Nanobody variants against a Flavobacterium LTXXQ motif family protein

The nanobody covers a mostly helical surface of its target, an LTXXQ motif family protein from Flavobacterium. Methionines and other nonpolar residues lie there among lysines, acidic residues and small polar side chains. The structures and binding outcomes described here all come from computational prediction, and none is measured.

Target sequence: MKKLIAVVTLVLAFSVSAQAQDKKSNFNDAAQKDVAALIEKVTIDQTLKQDMYTLMVSKHEMLAAAKSPADKQKVSDMIEHKILSGVSKEQRKVLTDNPALLKQLSH

Starting nanobody sequence: EVQLVESGGGLVQPGRSLTLSCAASGFTVSNGILGWYRQAPGKQRELVAAIFDDVTWHADSVKGRFTISRDNAKNSIYLQMNSLRPEDTALYYCAAYHRDGVRPYWGQGTQVTVSS

Predicted structure:
Amino acid sequence: MKKLIAVVTLVLAFSVSAQAQDKKSNFNDAAQKDVAALIEKVTIDQTLKQDMYTLMVSKHEMLAAAKSPADKQKVSDMIEHKILSGVSKEQRKVLTDNPALLKQLSH
Amino acid sequence: EVQLVESGGGLVQPGRSLTLSCAASGFTVSNGILGWYRQAPGKQRELVAAIFDDVTWHADSVKGRFTISRDNAKNSIYLQMNSLRPEDTALYYCAAYHRDGVRPYWGQGTQVTVSS
Repeated sequence: MKKLIAVVTLVLAFSVSAQAQDKKSNFNDAAQKDVAALIEKVTIDQTLKQDMYTLMVSKHEMLAAAKSPADKQKVSDMIEHKILSGVSKEQRKVLTDNPALLKQLSH
Repeated sequence: EVQLVESGGGLVQPGRSLTLSCAASGFTVSNGILGWYRQAPGKQRELVAAIFDDVTWHADSVKGRFTISRDNAKNSIYLQMNSLRPEDTALYYCAAYHRDGVRPYWGQGTQVTVSS
């Protein structure tokens, strides 16, 4: 059973690239709502849209796992910093002009 | 350029332990969010544990059994996996979000197989 397992692993690695995948349904739904709110106000390209979606899923996962309000705040502060540093000057201005949107994306 | 290199995977019996390591280069592990994800065949990739500053998070499915940690001197993070179960079988990835920007960086993964 030696080398057959290695061949199967190679085939599975081949198929892994097709999976944009995906977290629990509730976090995915919340992240989709976050990205929808973002694109309503801010023009972003497809790469940034995908990266933002991934970040929003991770945000919701980390906030759900955080045990204390202080830990949740540390997560929210880091997410806000990442968003503001990961967008263009024009996109950042829209976000800072819309603090409710920025709060939704970071919390 | 960011590189993340996982190691420590293997084939183990249920109830045993493994320690996964992730060595980072081009990235200082104290400066961002790092985590362990896993993906079993036919399943979606899921967050297992994450660390930022002195805050750690663990998925409910692994809480009490897995512990993430960081060693700033070795620029590495670890996942101590105790009381392993067959359902923990997966490819485990180290991932990092640099403090700046929204882009994640991924390692190539290390296989953990829990089987009698």

Residues are numbered sequentially along each chain, without an antibody numbering scheme. Every mutation is in the binder. Each round is built on and compared with the reference, the best design so far, which at first is the starting nanobody.

Round 1 changes N to D at position 31 in CDR1, where the asparagine only grazes target M78. Predicted binding is unchanged, and the reference stays. The aspartate is just as marginal a contact, which probably explains why its charge matters little. A salt bridge appears elsewhere, between binder D60 and target K23, without evident benefit.

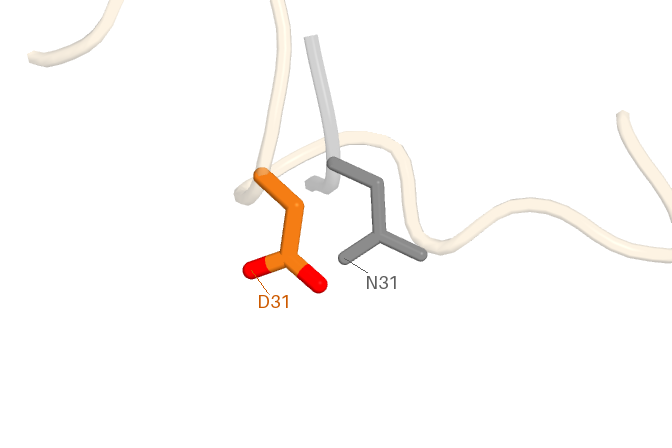
N to D at position 31, with no target residue near enough to draw; close-ups show the old side chain in gray, the new one in orange and target residues in blue. Each close-up shows one of several predicted models, with close polar atoms joined by dashes; the text counts only contacts that most of the models share.

Round 2 changes P to L at position 104 in CDR3, where the proline rests against target D51. Predicted binding is greatly improved, and this variant becomes the reference. The leucine itself only brushes target T54, but its neighbors take up target D51: binder V102 packs against it and binder R103 forms a salt bridge. The bridge from binder D60 to target K23 also appears, while binder R99 leaves target M78. Proline restricts the backbone, so the gain plausibly comes from letting the loop settle differently.

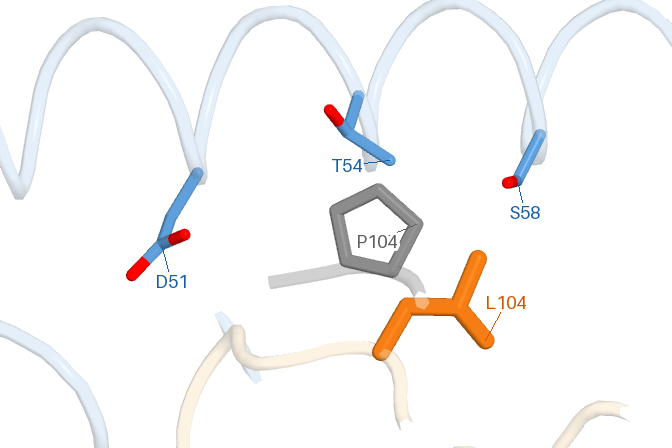
P to L at position 104, with target D51, T54 and S58.

Round 3 changes Y to A at position 97 in CDR3. The tyrosine lies against target L55, S58 and K82 and hydrogen-bonds to S58. The mutation is computed to be strongly unfavorable and is dropped. The prediction cannot place this variant on the target with confidence, suggesting that a methyl group leaves too much of an important site empty.

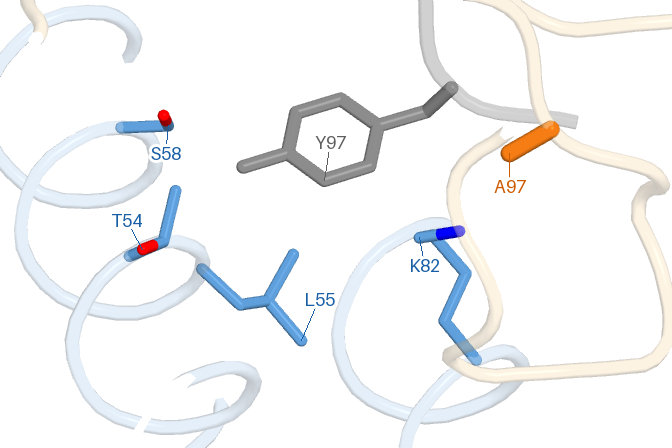
Y to A at position 97, with target T54, L55, S58 and K82.

Round 4 makes two mutations in CDR2, W to F at position 57 and H to Y at position 58. The tryptophan contacts target A65, A66 and V75, while the histidine just reaches A65. Predicted binding is improved, and both mutations enter the reference. F57 keeps the tryptophan's partners and adds target M62, whereas Y58 stays peripheral. Binder F52 gains contact with target V75, binder T56 hydrogen-bonds to target K67, and binder R45 makes a backbone hydrogen bond with target K24. The smaller ring may fit this nonpolar patch better, although neither mutation is tested alone.

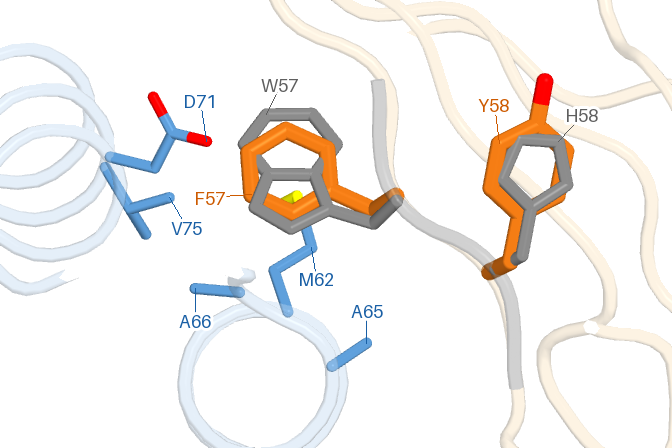
W to F at position 57 and H to Y at position 58, with target M62, A65, A66, D71 and V75.

Round 5 changes H to R at position 98, a CDR3 residue with a backbone hydrogen bond to target K82. The change is computed to be favorable and is carried forward. Arginine keeps that bond, and neighboring binder Y97 gains a hydrogen bond to the backbone of target T54. With no new contact from the arginine side chain, the benefit may be indirect, through the way the loop sits.

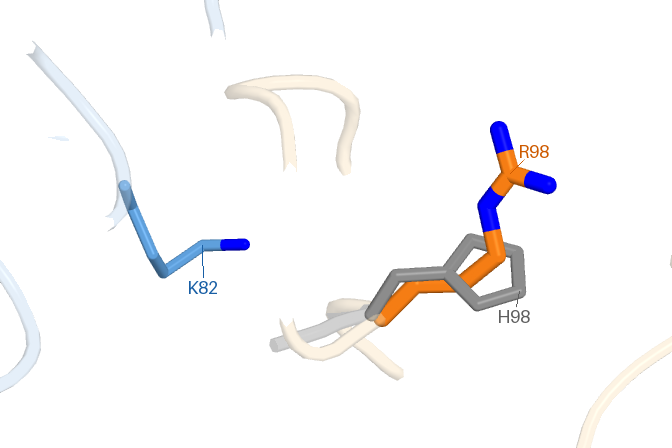
H to R at position 98, with target K82.

Round 6 changes Y to R at position 97. The tyrosine now hydrogen-bonds to target S58 and the T54 backbone while packing against L55, S58 and K82. Predicted binding is sharply reduced, so tyrosine stays. Arginine preserves both hydrogen bonds but loses the packing against S58. Binder I33 trades target M62 for K82, and binder L104 loses target T54. The hydrogen bonds alone seem insufficient, and a flexible, positive side chain beside target K82 is probably a poor substitute for a ring.

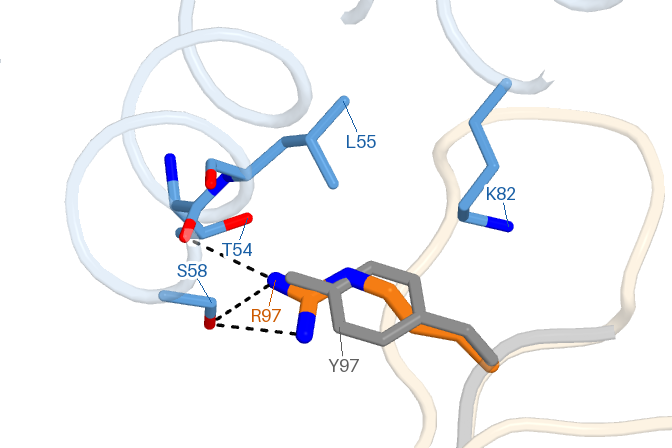
Y to R at position 97, with target T54, L55, S58 and K82.

Round 7 changes D to G at position 53 in CDR2, where the aspartate makes only slight contact with target K74. There is no appreciable change in predicted binding, and the reference is kept. Glycine has no consistent target partner. The acid may be dispensable because binder D54 already pairs with that lysine.

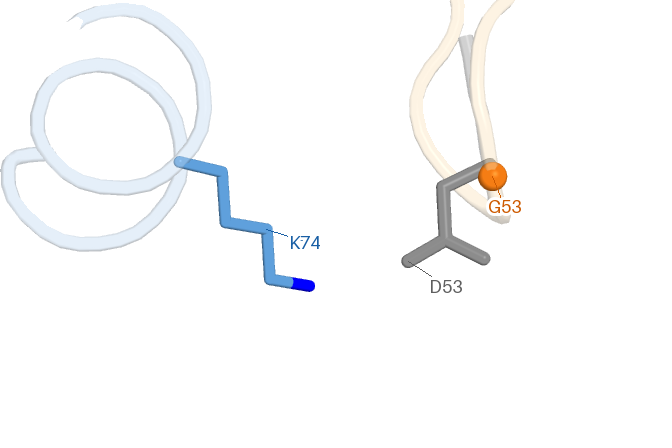
D to G at position 53, with target K74.

Round 8 changes Y to W at position 97, replacing the ring that sits against target L55, S58 and K82 and hydrogen-bonds to T54 and S58. Predicted binding is reduced, and the mutation is set aside. Tryptophan packs against all four residues but makes neither hydrogen bond. Binder I33 again moves from target M62 to K82, and new hydrogen bonds from binder Y37 to target S58 and from binder L47 to target E61 do not compensate. Aromatic bulk appears to do only part of the tyrosine's job.

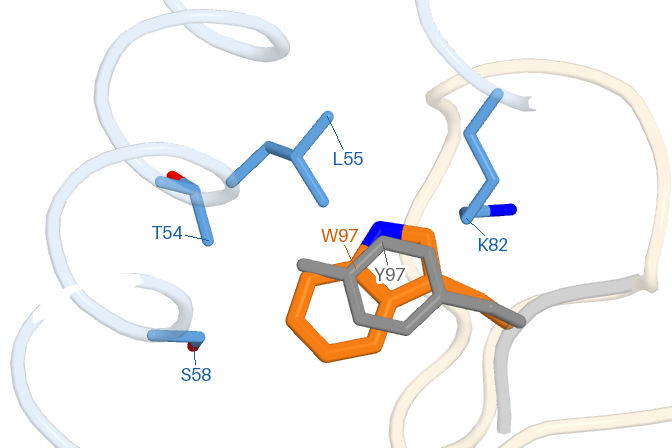
Y to W at position 97, with target T54, L55, S58 and K82.

Round 9 changes V to A at position 55 in CDR2, where the valine leans on target D71 and K74. The mutation is computed to be neutral and is not retained. Alanine scarcely reaches D71, while binder F57 picks up contact with that residue. The valine's packing against these charged side chains probably contributes little.

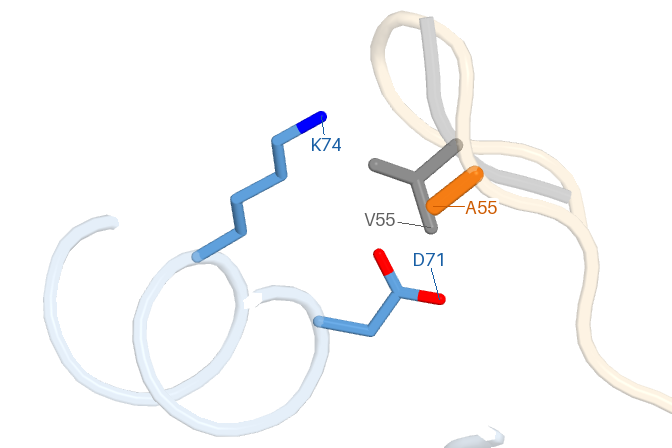
V to A at position 55, with target D71 and K74.

Round 10 changes T to E at position 56 in CDR2, where the threonine hydrogen-bonds to K67 in a target loop. Predicted binding stays about level, leaving the reference in place. Glutamate finds no stable partner, despite a charge that could pair with lysine. The lost bond seems to be worth little, as is common where water can compete.

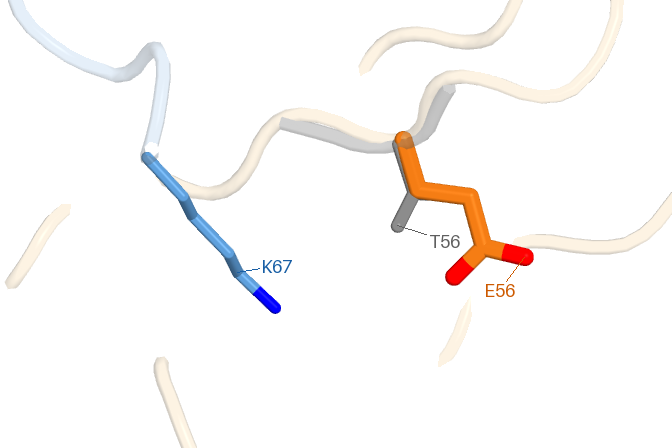
T to E at position 56, with target K67.

Round 11 combines F to L at position 52 in CDR2 with G to S at position 101 in CDR3. The phenylalanine covers target K74 and M78, and the glycine makes backbone hydrogen bonds with target K82 and S85. The pair is computed to be unfavorable, and neither mutation is kept. Leucine contacts target K74, V75 and M78, while serine retains only the bond to K82. Binder D100 and V102 lose their packing against target S85 and D51 respectively, although binder Y37, L47 and T56 gain hydrogen bonds. Serine may disturb the loop, or leucine may be a poorer fit than the ring; the two effects cannot be separated.

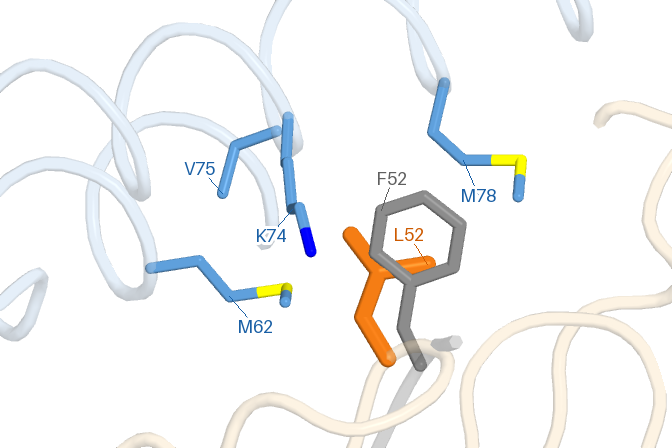
F to L at position 52, with target M62, K74, V75 and M78.

Round 12 changes Y to L at position 97, where the tyrosine engages target T54, L55, S58 and K82. The result is reduced predicted binding, and the reference stands. Leucine touches only target M62. Binder F57 loses that methionine and binder D100 loses target S85, while binder Y37 and L47 gain contacts. Nonpolar character alone apparently cannot replace the tyrosine's reach and hydroxyl group.

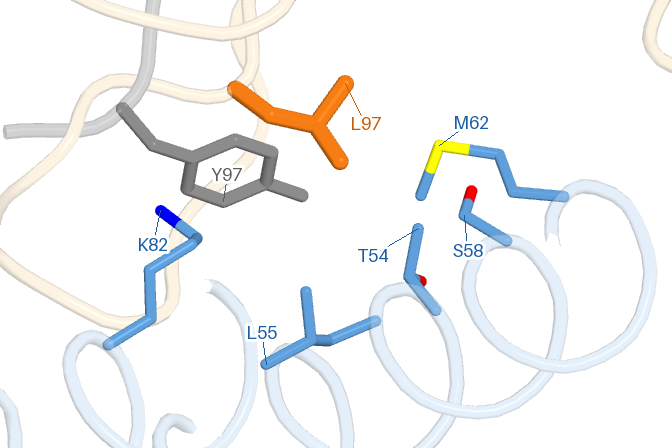
Y to L at position 97, with target T54, L55, S58, M62 and K82.

Round 13 changes F to E at position 52, whose ring lies against target K74 and M78. Predicted binding is greatly reduced, and the mutation is discarded. Glutamate hardly contacts M78, and the nanobody shifts on the target. Binder I33 loses target M62, binder V55 loses target D71, and the salt bridge from binder D54 to target K74 breaks. This site probably needs a nonpolar surface against the methionine and the lysine's carbon chain, which a carboxylate cannot offer.

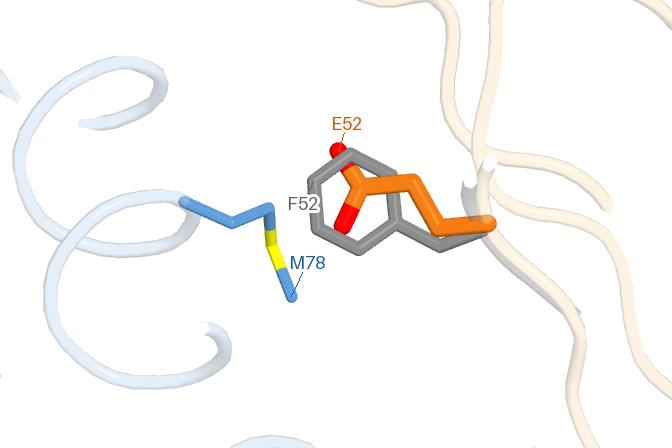
F to E at position 52, with target M78 and the old binder laid onto the new pose.

Round 14 combines Y to M at position 58 with Y to N at position 97. Binder Y58 only skims target A65, whereas Y97 contacts target T54, L55, S58 and K82. Together the mutations are computed to be highly unfavorable, and both are dropped. Methionine remains peripheral, and asparagine keeps only K82. Binder V102 loses target D51, while binder I33 and Y37 gain target K82 and S58 respectively. The other results at position 97 make it the likelier cause, though this round does not isolate it.

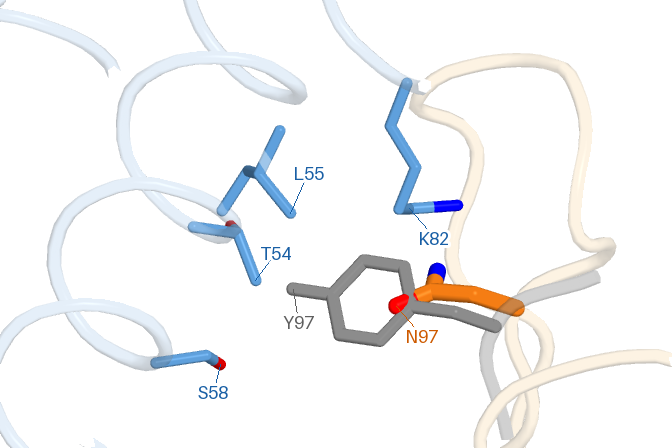
Y to N at position 97, with target T54, L55, S58 and K82.

Round 15 changes R to Y at position 98, where the arginine has a backbone hydrogen bond to target K82. Predicted binding is reduced, so arginine remains. The backbone bond survives, and binder Y97 gains a hydrogen bond to the backbone of target L55. Farther away, binder Q44 loses its bond to target N28 and binder V55 loses target K74. Histidine, arginine and tyrosine all make the same direct contact here, so it does not explain the preference.

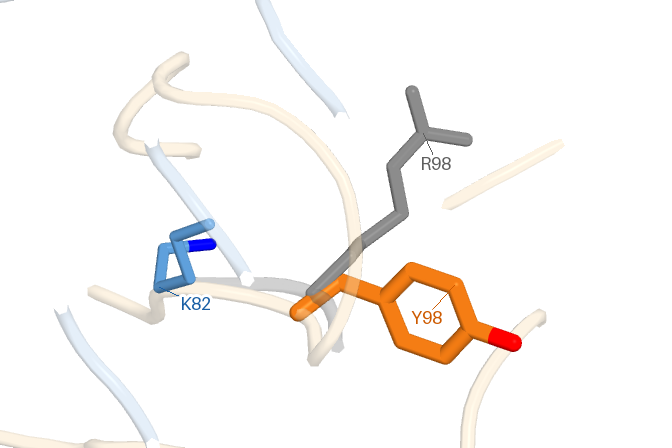
R to Y at position 98, with target K82.

Round 16 pairs V to Y at position 55 with Y to M at position 97. The valine contacts target D71 and K74, and the tyrosine being replaced contacts target T54, L55, S58 and K82. Predicted binding is much reduced, and the reference holds. Y55 only grazes D71, while M97 packs against L55 and K82 with neither hydrogen bond. Binder I33, Q44 and R45 lose contacts with target M62, N28 and K24 respectively. Losing Y97 is a plausible cause, but the added bulk at position 55 may contribute.

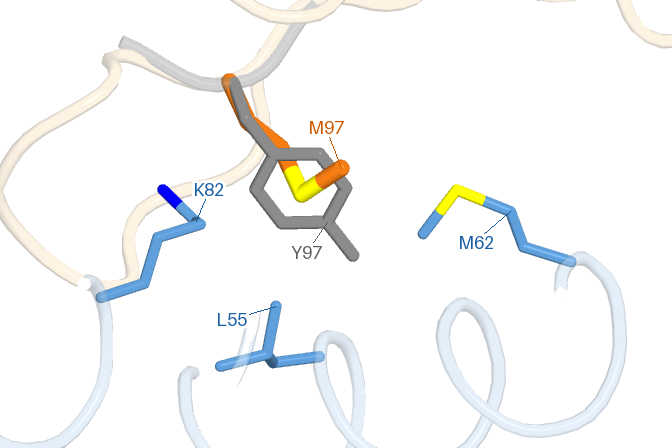
Y to M at position 97, with target L55, M62 and K82 and the old binder laid onto the new pose.

Round 17 changes V to K at position 55, where the valine sits against target D71 and K74. Predicted binding is essentially unchanged, and valine stays. Lysine keeps both contacts and adds a salt bridge to D71, while binder D53 and L47 gain contacts with target K74 and E61 respectively. Binder D54, however, loses its bridge to target K74, so one ion pair may simply replace another.

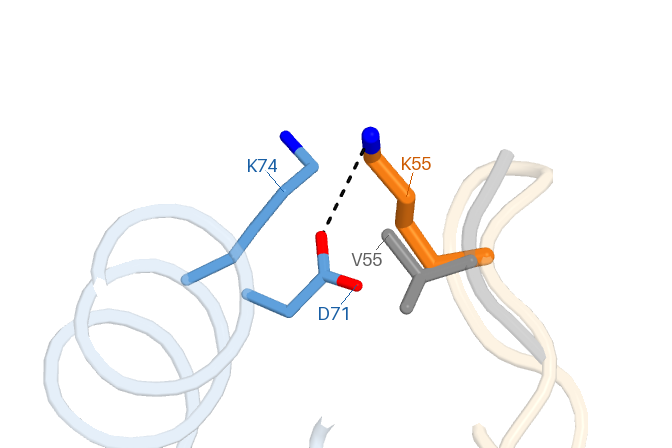
V to K at position 55, with target D71 and K74.

Round 18 changes V to S at position 55, again replacing the side chain that meets target D71 and K74. The computed effect is neutral, and the mutation is not adopted. Serine hydrogen-bonds to both residues. Binder F57 gains target D71 and binder R99 gains target M78, while binder D54 loses its salt bridge. With valine, alanine, lysine and serine faring alike, the position appears tolerant.

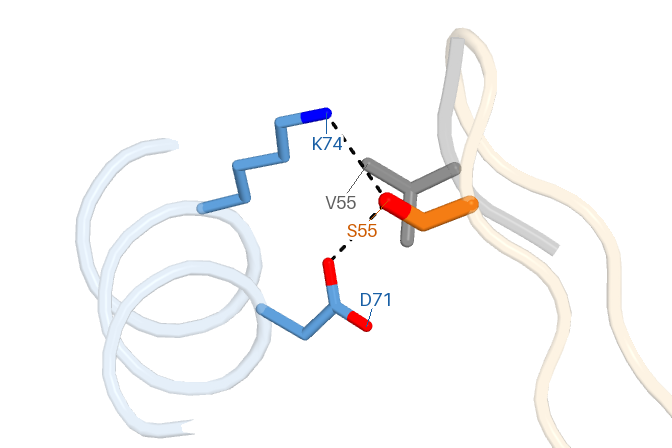
V to S at position 55, with target D71 and K74.

The best design overall is the reference set in round 5. It carries P to L at position 104, W to F at position 57, H to Y at position 58 and H to R at position 98. Its predicted binding is greatly improved over the start, and its interface is modelled with confidence.

Final nanobody sequence: EVQLVESGGGLVQPGRSLTLSCAASGFTVSNGILGWYRQAPGKQRELVAAIFDDVTFYADSVKGRFTISRDNAKNSIYLQMNSLRPEDTALYYCAAYRRDGVRLYWGQGTQVTVSS

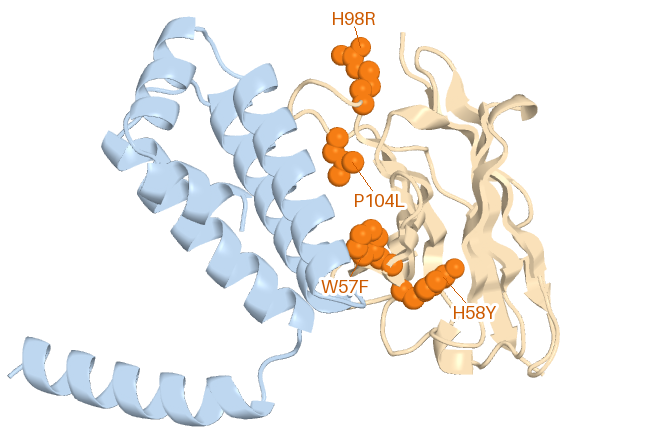
The whole final complex, with the target in pale blue, the binder in pale orange and the side chains that differ from the start as orange spheres.

Against this target, the predictions most clearly favor tyrosine at binder position 97, where one side chain packs against target L55, S58 and K82 and hydrogen-bonds to S58 and the T54 backbone. Tryptophan and leucine reduce predicted binding, and alanine and arginine reduce it greatly, as do the double mutations containing asparagine or methionine there. In the rest of CDR3 the predictions favor arginine at 98 and leucine over proline at 104, with binder V102 and R103 engaging target D51. Glycine is the cautious choice at 101, although its replacement is tested only in a pair.

In CDR2, the predictions favor phenylalanine at 52 against target K74 and M78, and strongly disfavor glutamate there. They also favor phenylalanine at 57 over the patch formed by target M62, A65, A66 and V75, tested together with tyrosine at 58. Binder positions 31, 53, 55 and 56 accept the single mutations tried, and an added salt bridge or hydrogen bonds at 55 bring no predicted gain. The favored binder keeps aromatic rings on the target's nonpolar surfaces and avoids trading those at 52 and 97 for smaller or charged side chains.